# Interface mutations in an antibody Fv against a DUF1492 domain-containing protein

The surface that the antibody Fv covered on its target, a DUF1492 domain-containing protein, was largely helical and mixed aliphatic and tyrosine side chains with charged ones. The first two heavy-chain loops, CDR-H1 and CDR-H2, lay against helices, CDR-H3 reached a short target loop, and the light chain covered the helix that followed it. All structures and binding outcomes described here were predicted from models of the complex, and none was measured.

Target sequence: MAENTAEVVDILRGYGRACDELESLTEEHNRIISALYSITSDPSSSGGGSSADKLGGGVARLVDLCNQIDDEIKRYIEARDRARSLVRAVMRSNIQLGQCLHYRYIDRDKPSVAAYRMGYTDRNYRRVHTRALQLAQEIIDLGAER

Starting Fv: VH: QVQLQESGPGLVKPSETLSLTCTVSGFYVLWANLHWVRQAPGKGLEWLGVINKAEFTSYNTPFTSRLTISVDTSKNQFSLKLSSVTAADTAVYYCAREKDYAFAHWGQGTLVTVSS VL: EIVLTQSPDFQSVTPKEKVTITCRASQSVGDLLHWYQQKPDQSPKLLIKHISTLESGIPSRFSGSGSGTDFTLTINSLEAEDAATYYCQQTILKPFTFGQGTKLEIK

Folding the sequences together gives this model.
Amino acid sequence: MAENTAEVVDILRGYGRACDELESLTEEHNRIISALYSITSDPSSSGGGSSADKLGGGVARLVDLCNQIDDEIKRYIEARDRARSLVRAVMRSNIQLGQCLHYRYIDRDKPSVAAYRMGYTDRNYRRVHTRALQLAQEIIDLGAER
Amino acid sequence: QVQLQESGPGLVKPSETLSLTCTVSGFYVLWANLHWVRQAPGKGLEWLGVINKAEFTSYNTPFTSRLTISVDTSKNQFSLKLSSVTAADTAVYYCAREKDYAFAHWGQGTLVTVSS
Amino acid sequence: EIVLTQSPDFQSVTPKEKVTITCRASQSVGDLLHWYQQKPDQSPKLLIKHISTLESGIPSRFSGSGSGTDFTLTINSLEAEDAATYYCQQTILKPFTFGQGTKLEIK
């Protein structure tokens, strides 16, 4: 069994990081939209003389965010597909170890929920999870050799 | 502010396919687990299925052969198709967003009647 | 499949009184037991998640308790606007299930 699983962990966690980044960009987009509605519906609330500058700055930031969101969607799809493919490969070799990774990294369950869903104690789940990461790394290593 | 809204025909003929779309705003469809729930007139709530953040689906047992849930990322929507409907499928259909394992946000619901 | 059984099915209640609704699960649901309120012609509204965590914007007169298989929703001082149907839900195992509902009416 592989001892170093840093590459596997990076692939599996990469999906979660991409989800978080996309959420952050979309939240900023929504905040800017709300601020722009405030300016257009009540220009006096924005300080009168600076309303055009705030509209221009807000619109420019929205254009940048739309481009960033489009790029991040592509990264999200790539990260998701890498994580899914790795988990499926583990499942083909050992269904229990693959199910462990599916709950943890595809469904993104808390470890205690994943353990319960598999019918394991928290301690047994941690042991199975370590073995699952090792198998995933071995699969990657074999693919690289072949 | 998170919003979900169901849309689709309110009347469907028996044996045809019921097709609904949920349009979401305030979040991106691929970062949330998204559910369909229905409620027959005067009855309780029935979970139909989910599409998760990774686009895996899971369906309630009676529906595994008839139900398809899918996502359209370009429109920020997810959809339900239920084939071979009967009068028993008459219900209000809700879409819902899961957050922290609970259904925190719901659409307003749409009544679908299955009738000749 | 995890069956959730609520009690009572129906209760007629005087304003200002304490109301207790129970939900019993056919097997352990951990802490993934949630409560919803549904008023006529409205969608369900999340009140309490994870047994006892009050959702933002929900009045403090609502509280939840329990563990394992036995759970309780409490309304400490009922108001007229609380007339609704209440559902418990588990999300530990698919298929996710709801209790049959408890309808509260005002006397």

Residues were numbered sequentially along each chain, not by an antibody scheme. Each mutant was built on and compared with the reference, meaning the best design up to that point.

## Light-chain I92D

Light-chain I92, in CDR-L3, rested against target Y116 and hydrogen-bonded through its backbone to target R117. I92D was flagged for a large predicted loss of affinity. The mutant could not be placed reliably on the target, so its contacts were unknown. Aspartate probably offered too little nonpolar surface to the tyrosine ring, and its charge would have been costly to shield from water.

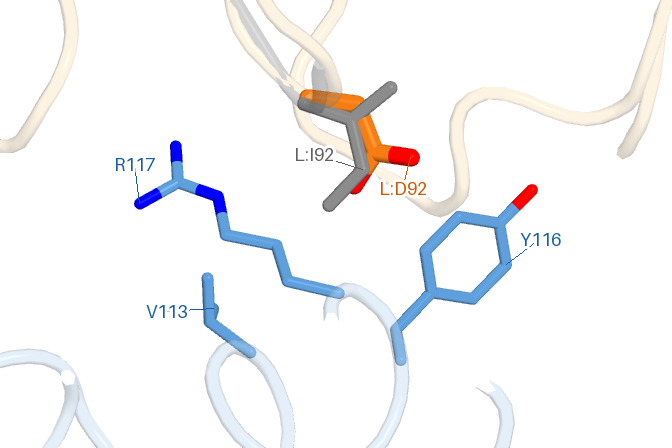
Light-chain I92D laid onto the reference pose, with the old side chain in gray, the new one in orange and target V113, Y116 and R117 in blue. Only one of the repeated predictions is pictured each time, with dashes for its possible hydrogen bonds; only those that persist from model to model count as bonds in the text.

## Heavy-chain Y28F and Y101F

Heavy-chain Y28, in CDR-H1, touched target L22 and I73. Heavy-chain Y101, in CDR-H3, lay against target D109, K110 and V113, hydrogen-bonding to D109 and the K110 backbone. Once Y28F and Y101F were introduced, the predicted interaction weakened sharply, and no dependable complex emerged. Each mutation removed only a hydroxyl. Its loss at heavy-chain 101 was the likelier cause, given the hydrogen bonds there, but the two were not separated.

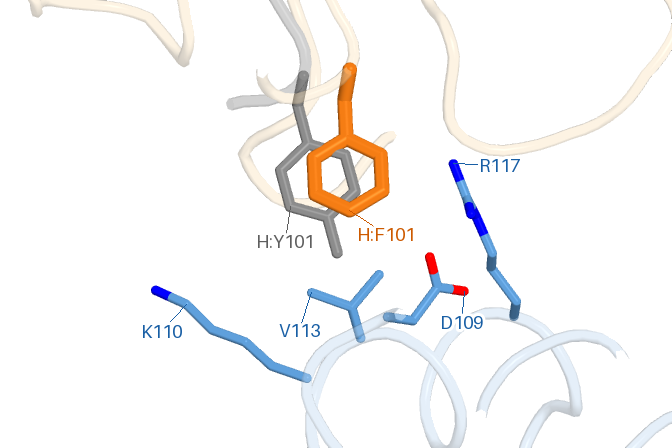
Heavy-chain Y101F beside target D109, K110, V113 and R117.

## Heavy-chain L30Q

Heavy-chain L30, in CDR-H1, leaned on target Y76 and made a backbone hydrogen bond to it. Following L30Q, the target was predicted to be bound about as well as by the reference, which was kept. Glutamine preserved both contacts, suggesting that neither required leucine. Elsewhere, heavy-chain R97 gained a salt bridge to target E23, while some packing against target L22 and R80 disappeared.

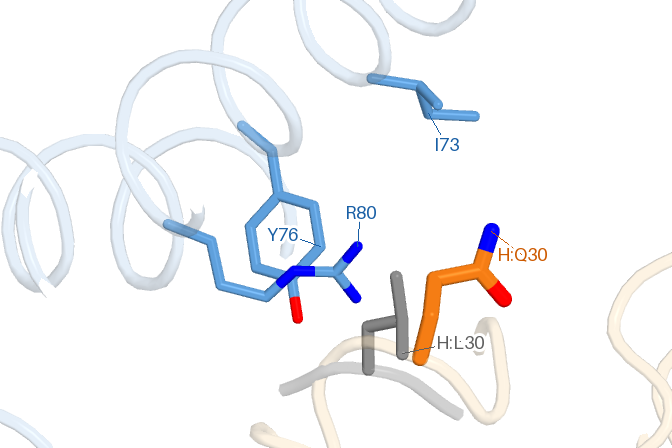
Heavy-chain L30Q with target I73, Y76 and R80.

## Heavy-chain A54V and Y101H

Heavy-chain A54, in CDR-H2, sat among target Y15, R80 and R84, with backbone hydrogen bonds to Y15 and R84, while heavy-chain Y101 held the target loop. For A54V with Y101H, computed affinity was diminished relative to the reference. Valine contacted target R80, R84 and I106 but lacked alanine's hydrogen bonds, and histidine exchanged all of the tyrosine's contacts for a hydrogen bond to target R117. Release of the loop plausibly contributed, although neither mutation was tested alone.

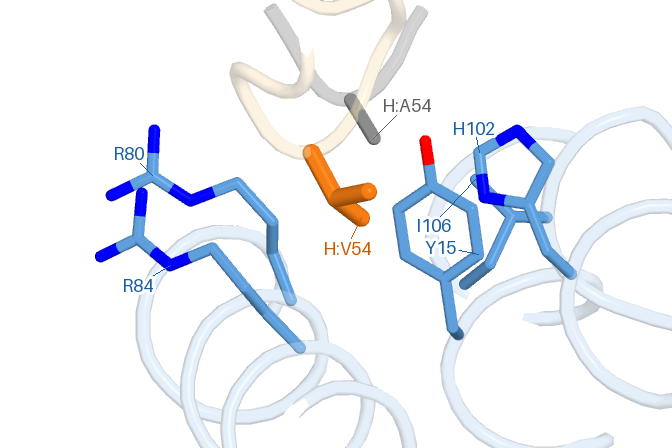
Heavy-chain A54V among target Y15, R80, R84, H102 and I106.

## Heavy-chain Y28M and light-chain I92V

Heavy-chain Y28 met target L22 and I73, and light-chain I92 met target Y116 and R117. In the models, Y28M with I92V appeared to have little effect on binding, and the pair was not adopted. Methionine kept the contact with target I73, and valine reproduced the contacts of isoleucine. Both sites thus seemed to accept another nonpolar side chain, and the heavy-chain Y28 hydroxyl looked dispensable.

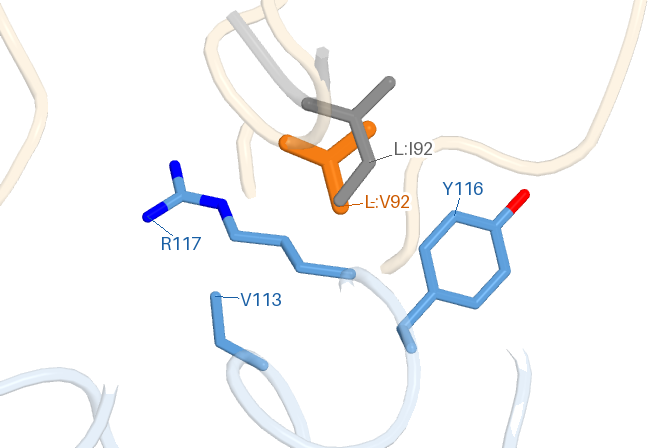
Light-chain I92V beside target V113, Y116 and R117.

## Heavy-chain F56Y and Y101I

Heavy-chain F56, in CDR-H2, nestled against target R84, R88, H102 and I106, and heavy-chain Y101 bonded to target D109 and K110. With F56Y and Y101I installed, the Fv was predicted to be a far inferior binder. Its position on the target was uncertain. An isoleucine side chain cannot form hydrogen bonds, which again pointed toward heavy-chain 101, though the hydroxyl added at heavy-chain 56 may also have interfered.

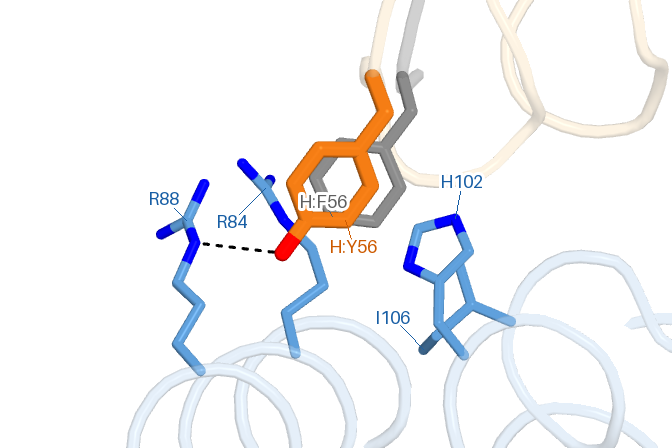
Heavy-chain F56Y with target R84, R88, H102 and I106.

## Heavy-chain F56Y and light-chain I92E

Here heavy-chain F56Y, at the ring adjoining target H102 and I106, was paired with light-chain I92E, at the isoleucine resting on target Y116. The pair was flagged for a severe drop in predicted affinity, and gave no trustworthy binding geometry. The resemblance to light-chain I92D suggested that a carboxylate suited this site poorly despite the nearby target R117, but a contribution from heavy-chain F56Y could not be excluded.

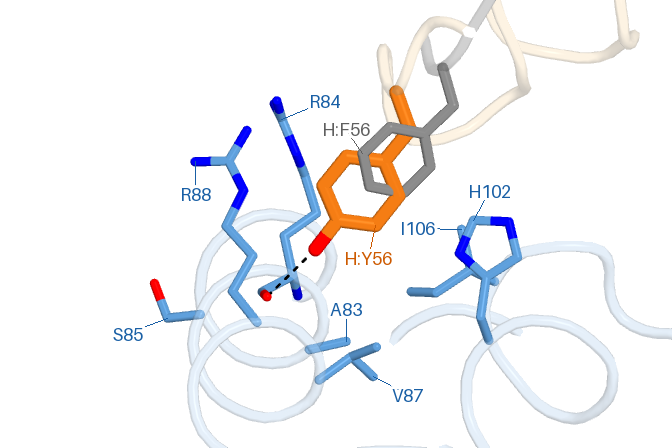
Heavy-chain F56Y amid target residues including R84, V87, R88, H102 and I106.

## Heavy-chain A54W and light-chain L32D

Heavy-chain A54 was flanked by target Y15, R80 and R84, and light-chain L32, in CDR-L1, touched target V113. Once A54W and L32D were introduced, the modelled interaction became much weaker, with no well-defined arrangement of the partners. Tryptophan may have been too large for the alanine site, aspartate may have been unwelcome beside a nonpolar valine, or both.

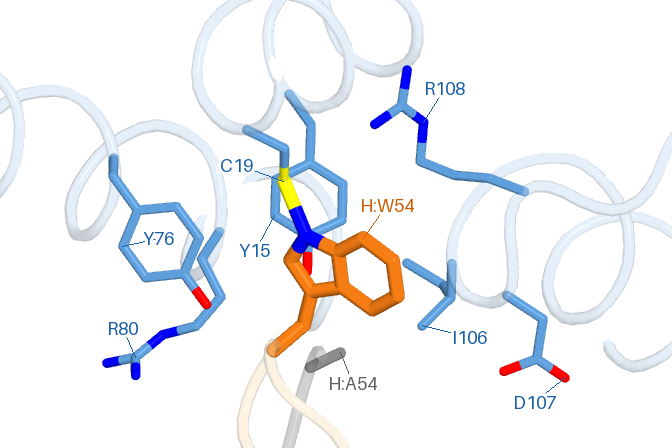
Heavy-chain A54W with target residues including Y15, Y76, R80 and I106.

## Light-chain S28G and L32N

In CDR-L1, light-chain S28 made a backbone hydrogen bond to target Y116, and light-chain L32 contacted target V113. Following S28G and L32N, the target was expected to be held about as well as before, and the reference stood. Glycine kept the hydrogen bond, which needed no side chain. Asparagine only grazed target V113, but a new salt bridge between heavy-chain D100 and target K110 may have compensated.

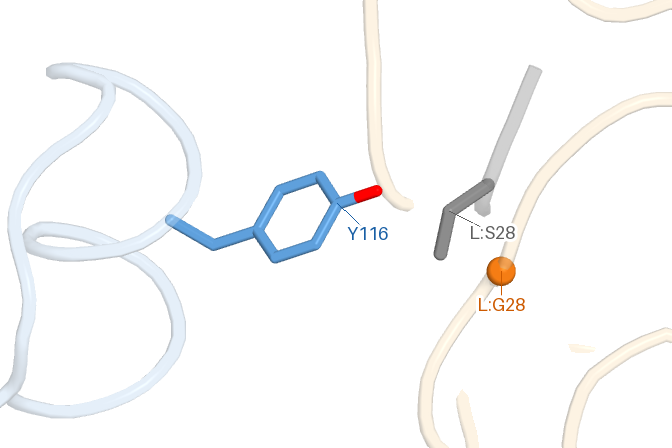
Light-chain S28G next to target Y116.

## Heavy-chain F56Q and light-chain L32D

Heavy-chain F56 covered target R84, R88, H102 and I106, and light-chain L32 abutted target V113. For F56Q with L32D, computed affinity fell far below that of the reference. The complex was too uncertain for contacts to be read. Since asparagine had been tolerated at light-chain 32 and both aspartate mutants fared badly, negative charge there was a reasonable suspect, although it was never isolated.

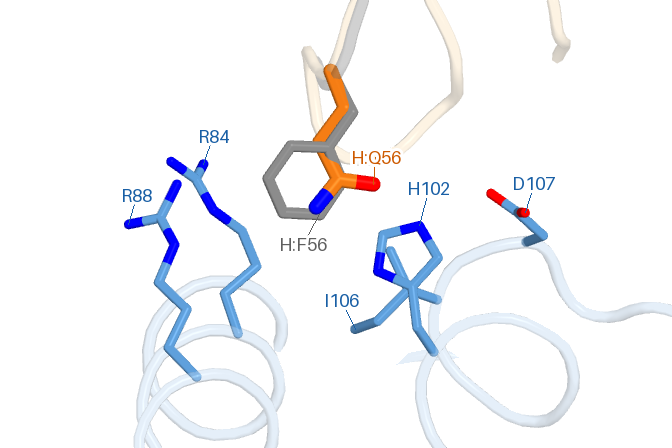
Heavy-chain F56Q laid onto the reference pose, with target R84, R88, H102, I106 and D107.

## Heavy-chain L30D

Heavy-chain L30 engaged target Y76 through both packing and a backbone hydrogen bond. L30D appeared to leave predicted binding essentially unchanged, and was not carried forward. Aspartate maintained both interactions, although contacts elsewhere with target L22, N30 and R80 lapsed. Tolerance of a charge suggested that this position remained partly exposed to solvent.

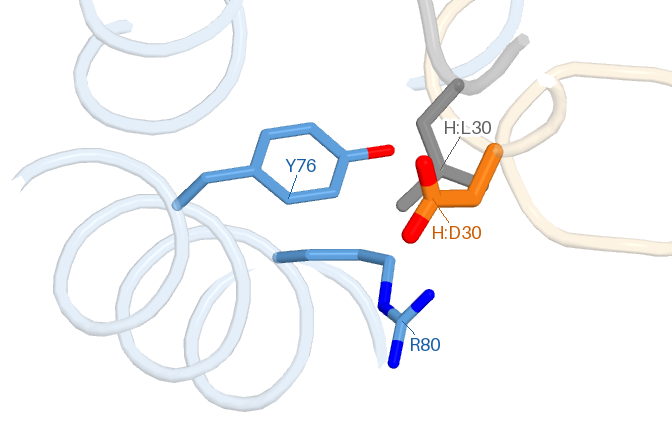
Heavy-chain L30D beside target Y76 and R80.

## Heavy-chain L30I

Heavy-chain L30, whose only steady partner was target Y76, was next exchanged for its isomer. With L30I installed, the Fv was predicted to be a superior binder, and it became the reference. Isoleucine retained the interactions with target Y76 and also reached target I77. Nearby, heavy-chain W31 gained contact with target Y76, and heavy-chain Y28 traded target L22 for I69. Branching close to the backbone probably placed nonpolar surface where leucine, glutamine and aspartate had not.

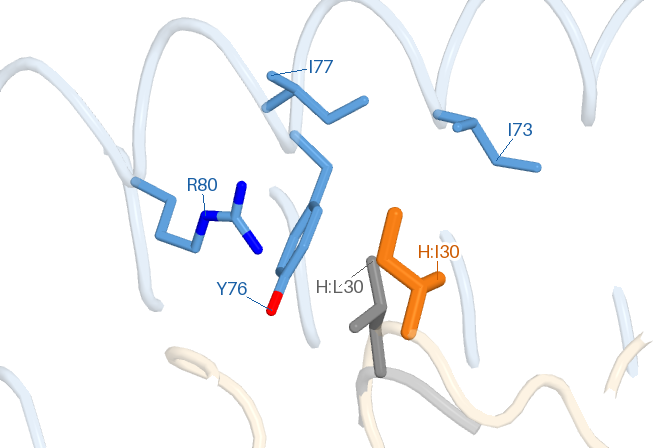
Heavy-chain L30I with target I73, Y76, I77 and R80.

## Heavy-chain A54V and light-chain G30L

In the new reference, heavy-chain A54 contacted only target R84, and light-chain G30, in CDR-L1, had no consistent partner. A54V with G30L was flagged for a predicted gain in affinity, and both were carried forward. Valine spanned target R80, R84 and I106, while leucine covered target V113 and Y116. The added packing presumably outweighed lost polar contacts, including the salt bridge from heavy-chain E55 to target R80. Neither mutation could be credited alone, but the result cast further suspicion on heavy-chain Y101H in the earlier valine mutant.

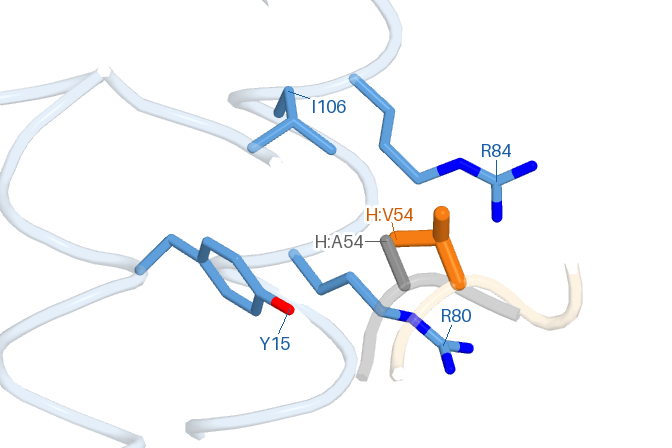
Heavy-chain A54V among target Y15, R80, R84 and I106.

## Heavy-chain W31I and F56E

Heavy-chain W31, in CDR-H1, lay across target L22, E23, T26 and Y76, whereas heavy-chain F56 no longer touched the target consistently. Once W31I and F56E were introduced, the predicted interaction strengthened, and this mutant became the reference. Isoleucine kept the tryptophan's partners except target T26. Glutamate hydrogen-bonded to target H102, though it also approached the like charge of target D107. Replacing an idle ring with a hydrogen-bonding group may have helped, as may a more compact fit at heavy-chain 31; their shares were unresolved.

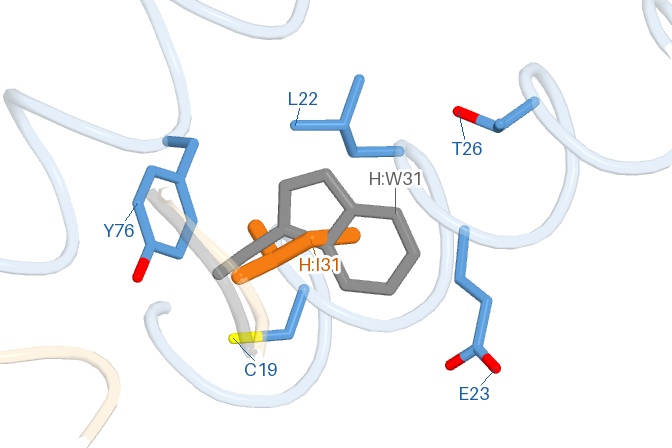
Heavy-chain W31I with target C19, L22, E23, T26 and Y76.

## Heavy-chain G26Y and K99H

Heavy-chain G26, in CDR-H1, made a backbone hydrogen bond to target N30, and heavy-chain K99, in CDR-H3, formed salt bridges with target E23 and E27. Following G26Y and K99H, modelled binding roughly matched that of the reference, which stayed in place. Tyrosine kept the bond and added packing against target N30, while histidine lost both bridges and only brushed target E23. The changes may have offset each other, or each may have mattered little.

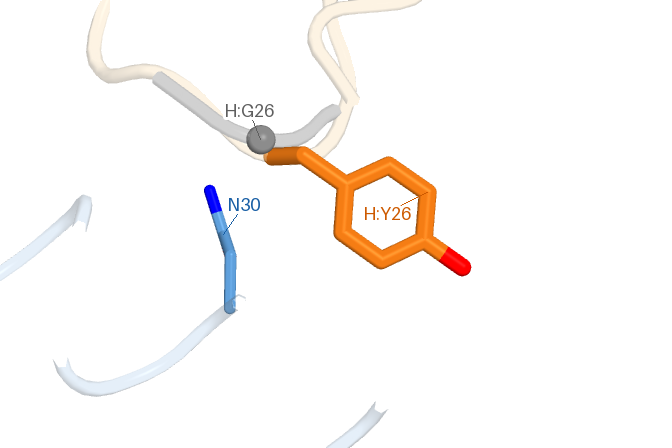
Heavy-chain G26Y next to target N30.

## Heavy-chain G26L and I30L

Heavy-chain G26 bonded to target N30, and heavy-chain I30 engaged target Y76 and I77. For G26L with I30L, predicted affinity remained near that of the reference, and neither was adopted. The leucine at heavy-chain 26 added packing against target N30, while that at heavy-chain 30 lost target I77. Given the earlier advantage of isoleucine, compensation between the two sites was plausible but unproven.

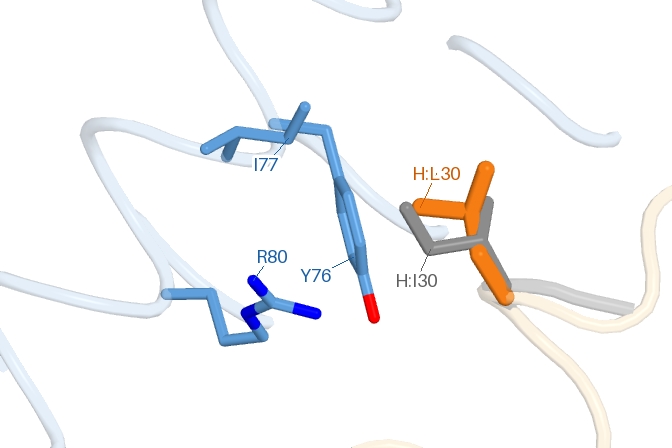
Heavy-chain I30L beside target Y76, I77 and R80.

## The final design and the preferences of the target

The best design overall carried heavy-chain L30I, W31I, A54V and F56E together with light-chain G30L. It was predicted to bind far better than the starting Fv, and its interface was modelled with confidence.

Final Fv: VH: QVQLQESGPGLVKPSETLSLTCTVSGFYVIIANLHWVRQAPGKGLEWLGVINKVEETSYNTPFTSRLTISVDTSKNQFSLKLSSVTAADTAVYYCAREKDYAFAHWGQGTLVTVSS VL: EIVLTQSPDFQSVTPKEKVTITCRASQSVLDLLHWYQQKPDQSPKLLIKHISTLESGIPSRFSGSGSGTDFTLTINSLEAEDAATYYCQQTILKPFTFGQGTKLEIK

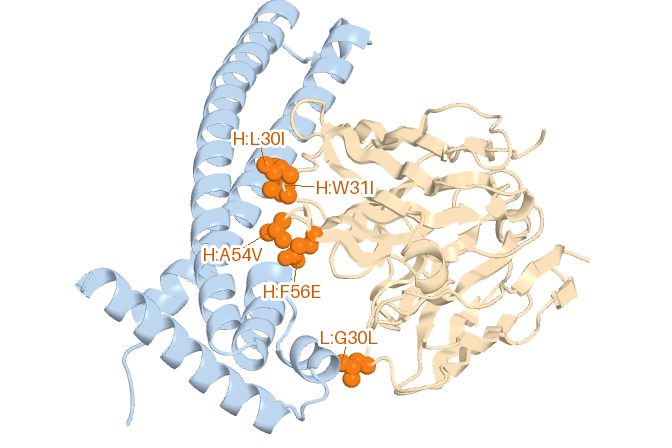
The whole final complex, with the target in pale blue, the binder in pale orange and the side chains that differ from the start as orange spheres.

The predictions favored medium-sized aliphatic side chains against the target helices. The clearest case was isoleucine at heavy-chain 30, against target Y76 and I77. Paired mutations supported isoleucine at heavy-chain 31 beside target L22 and Y76, valine at heavy-chain 54 among target R80, R84 and I106, and leucine at light-chain 30 over target V113 and Y116. That last patch was also served by isoleucine or valine at light-chain 92.

Among polar contacts, the predictions favored keeping tyrosine at heavy-chain 101, bonded to target D109 and K110: every mutant that replaced it fared worse, although each carried a second mutation. Glutamate at heavy-chain 56 suited target H102 in a design where the phenylalanine had already disengaged. Heavy-chain 26 and light-chain 28, which bonded through the backbone, tolerated other side chains.

The feature most clearly disfavored was an acidic residue at light-chain 92. With less certainty, the predictions also argued against aspartate at light-chain 32 and a side chain as bulky as tryptophan at heavy-chain 54.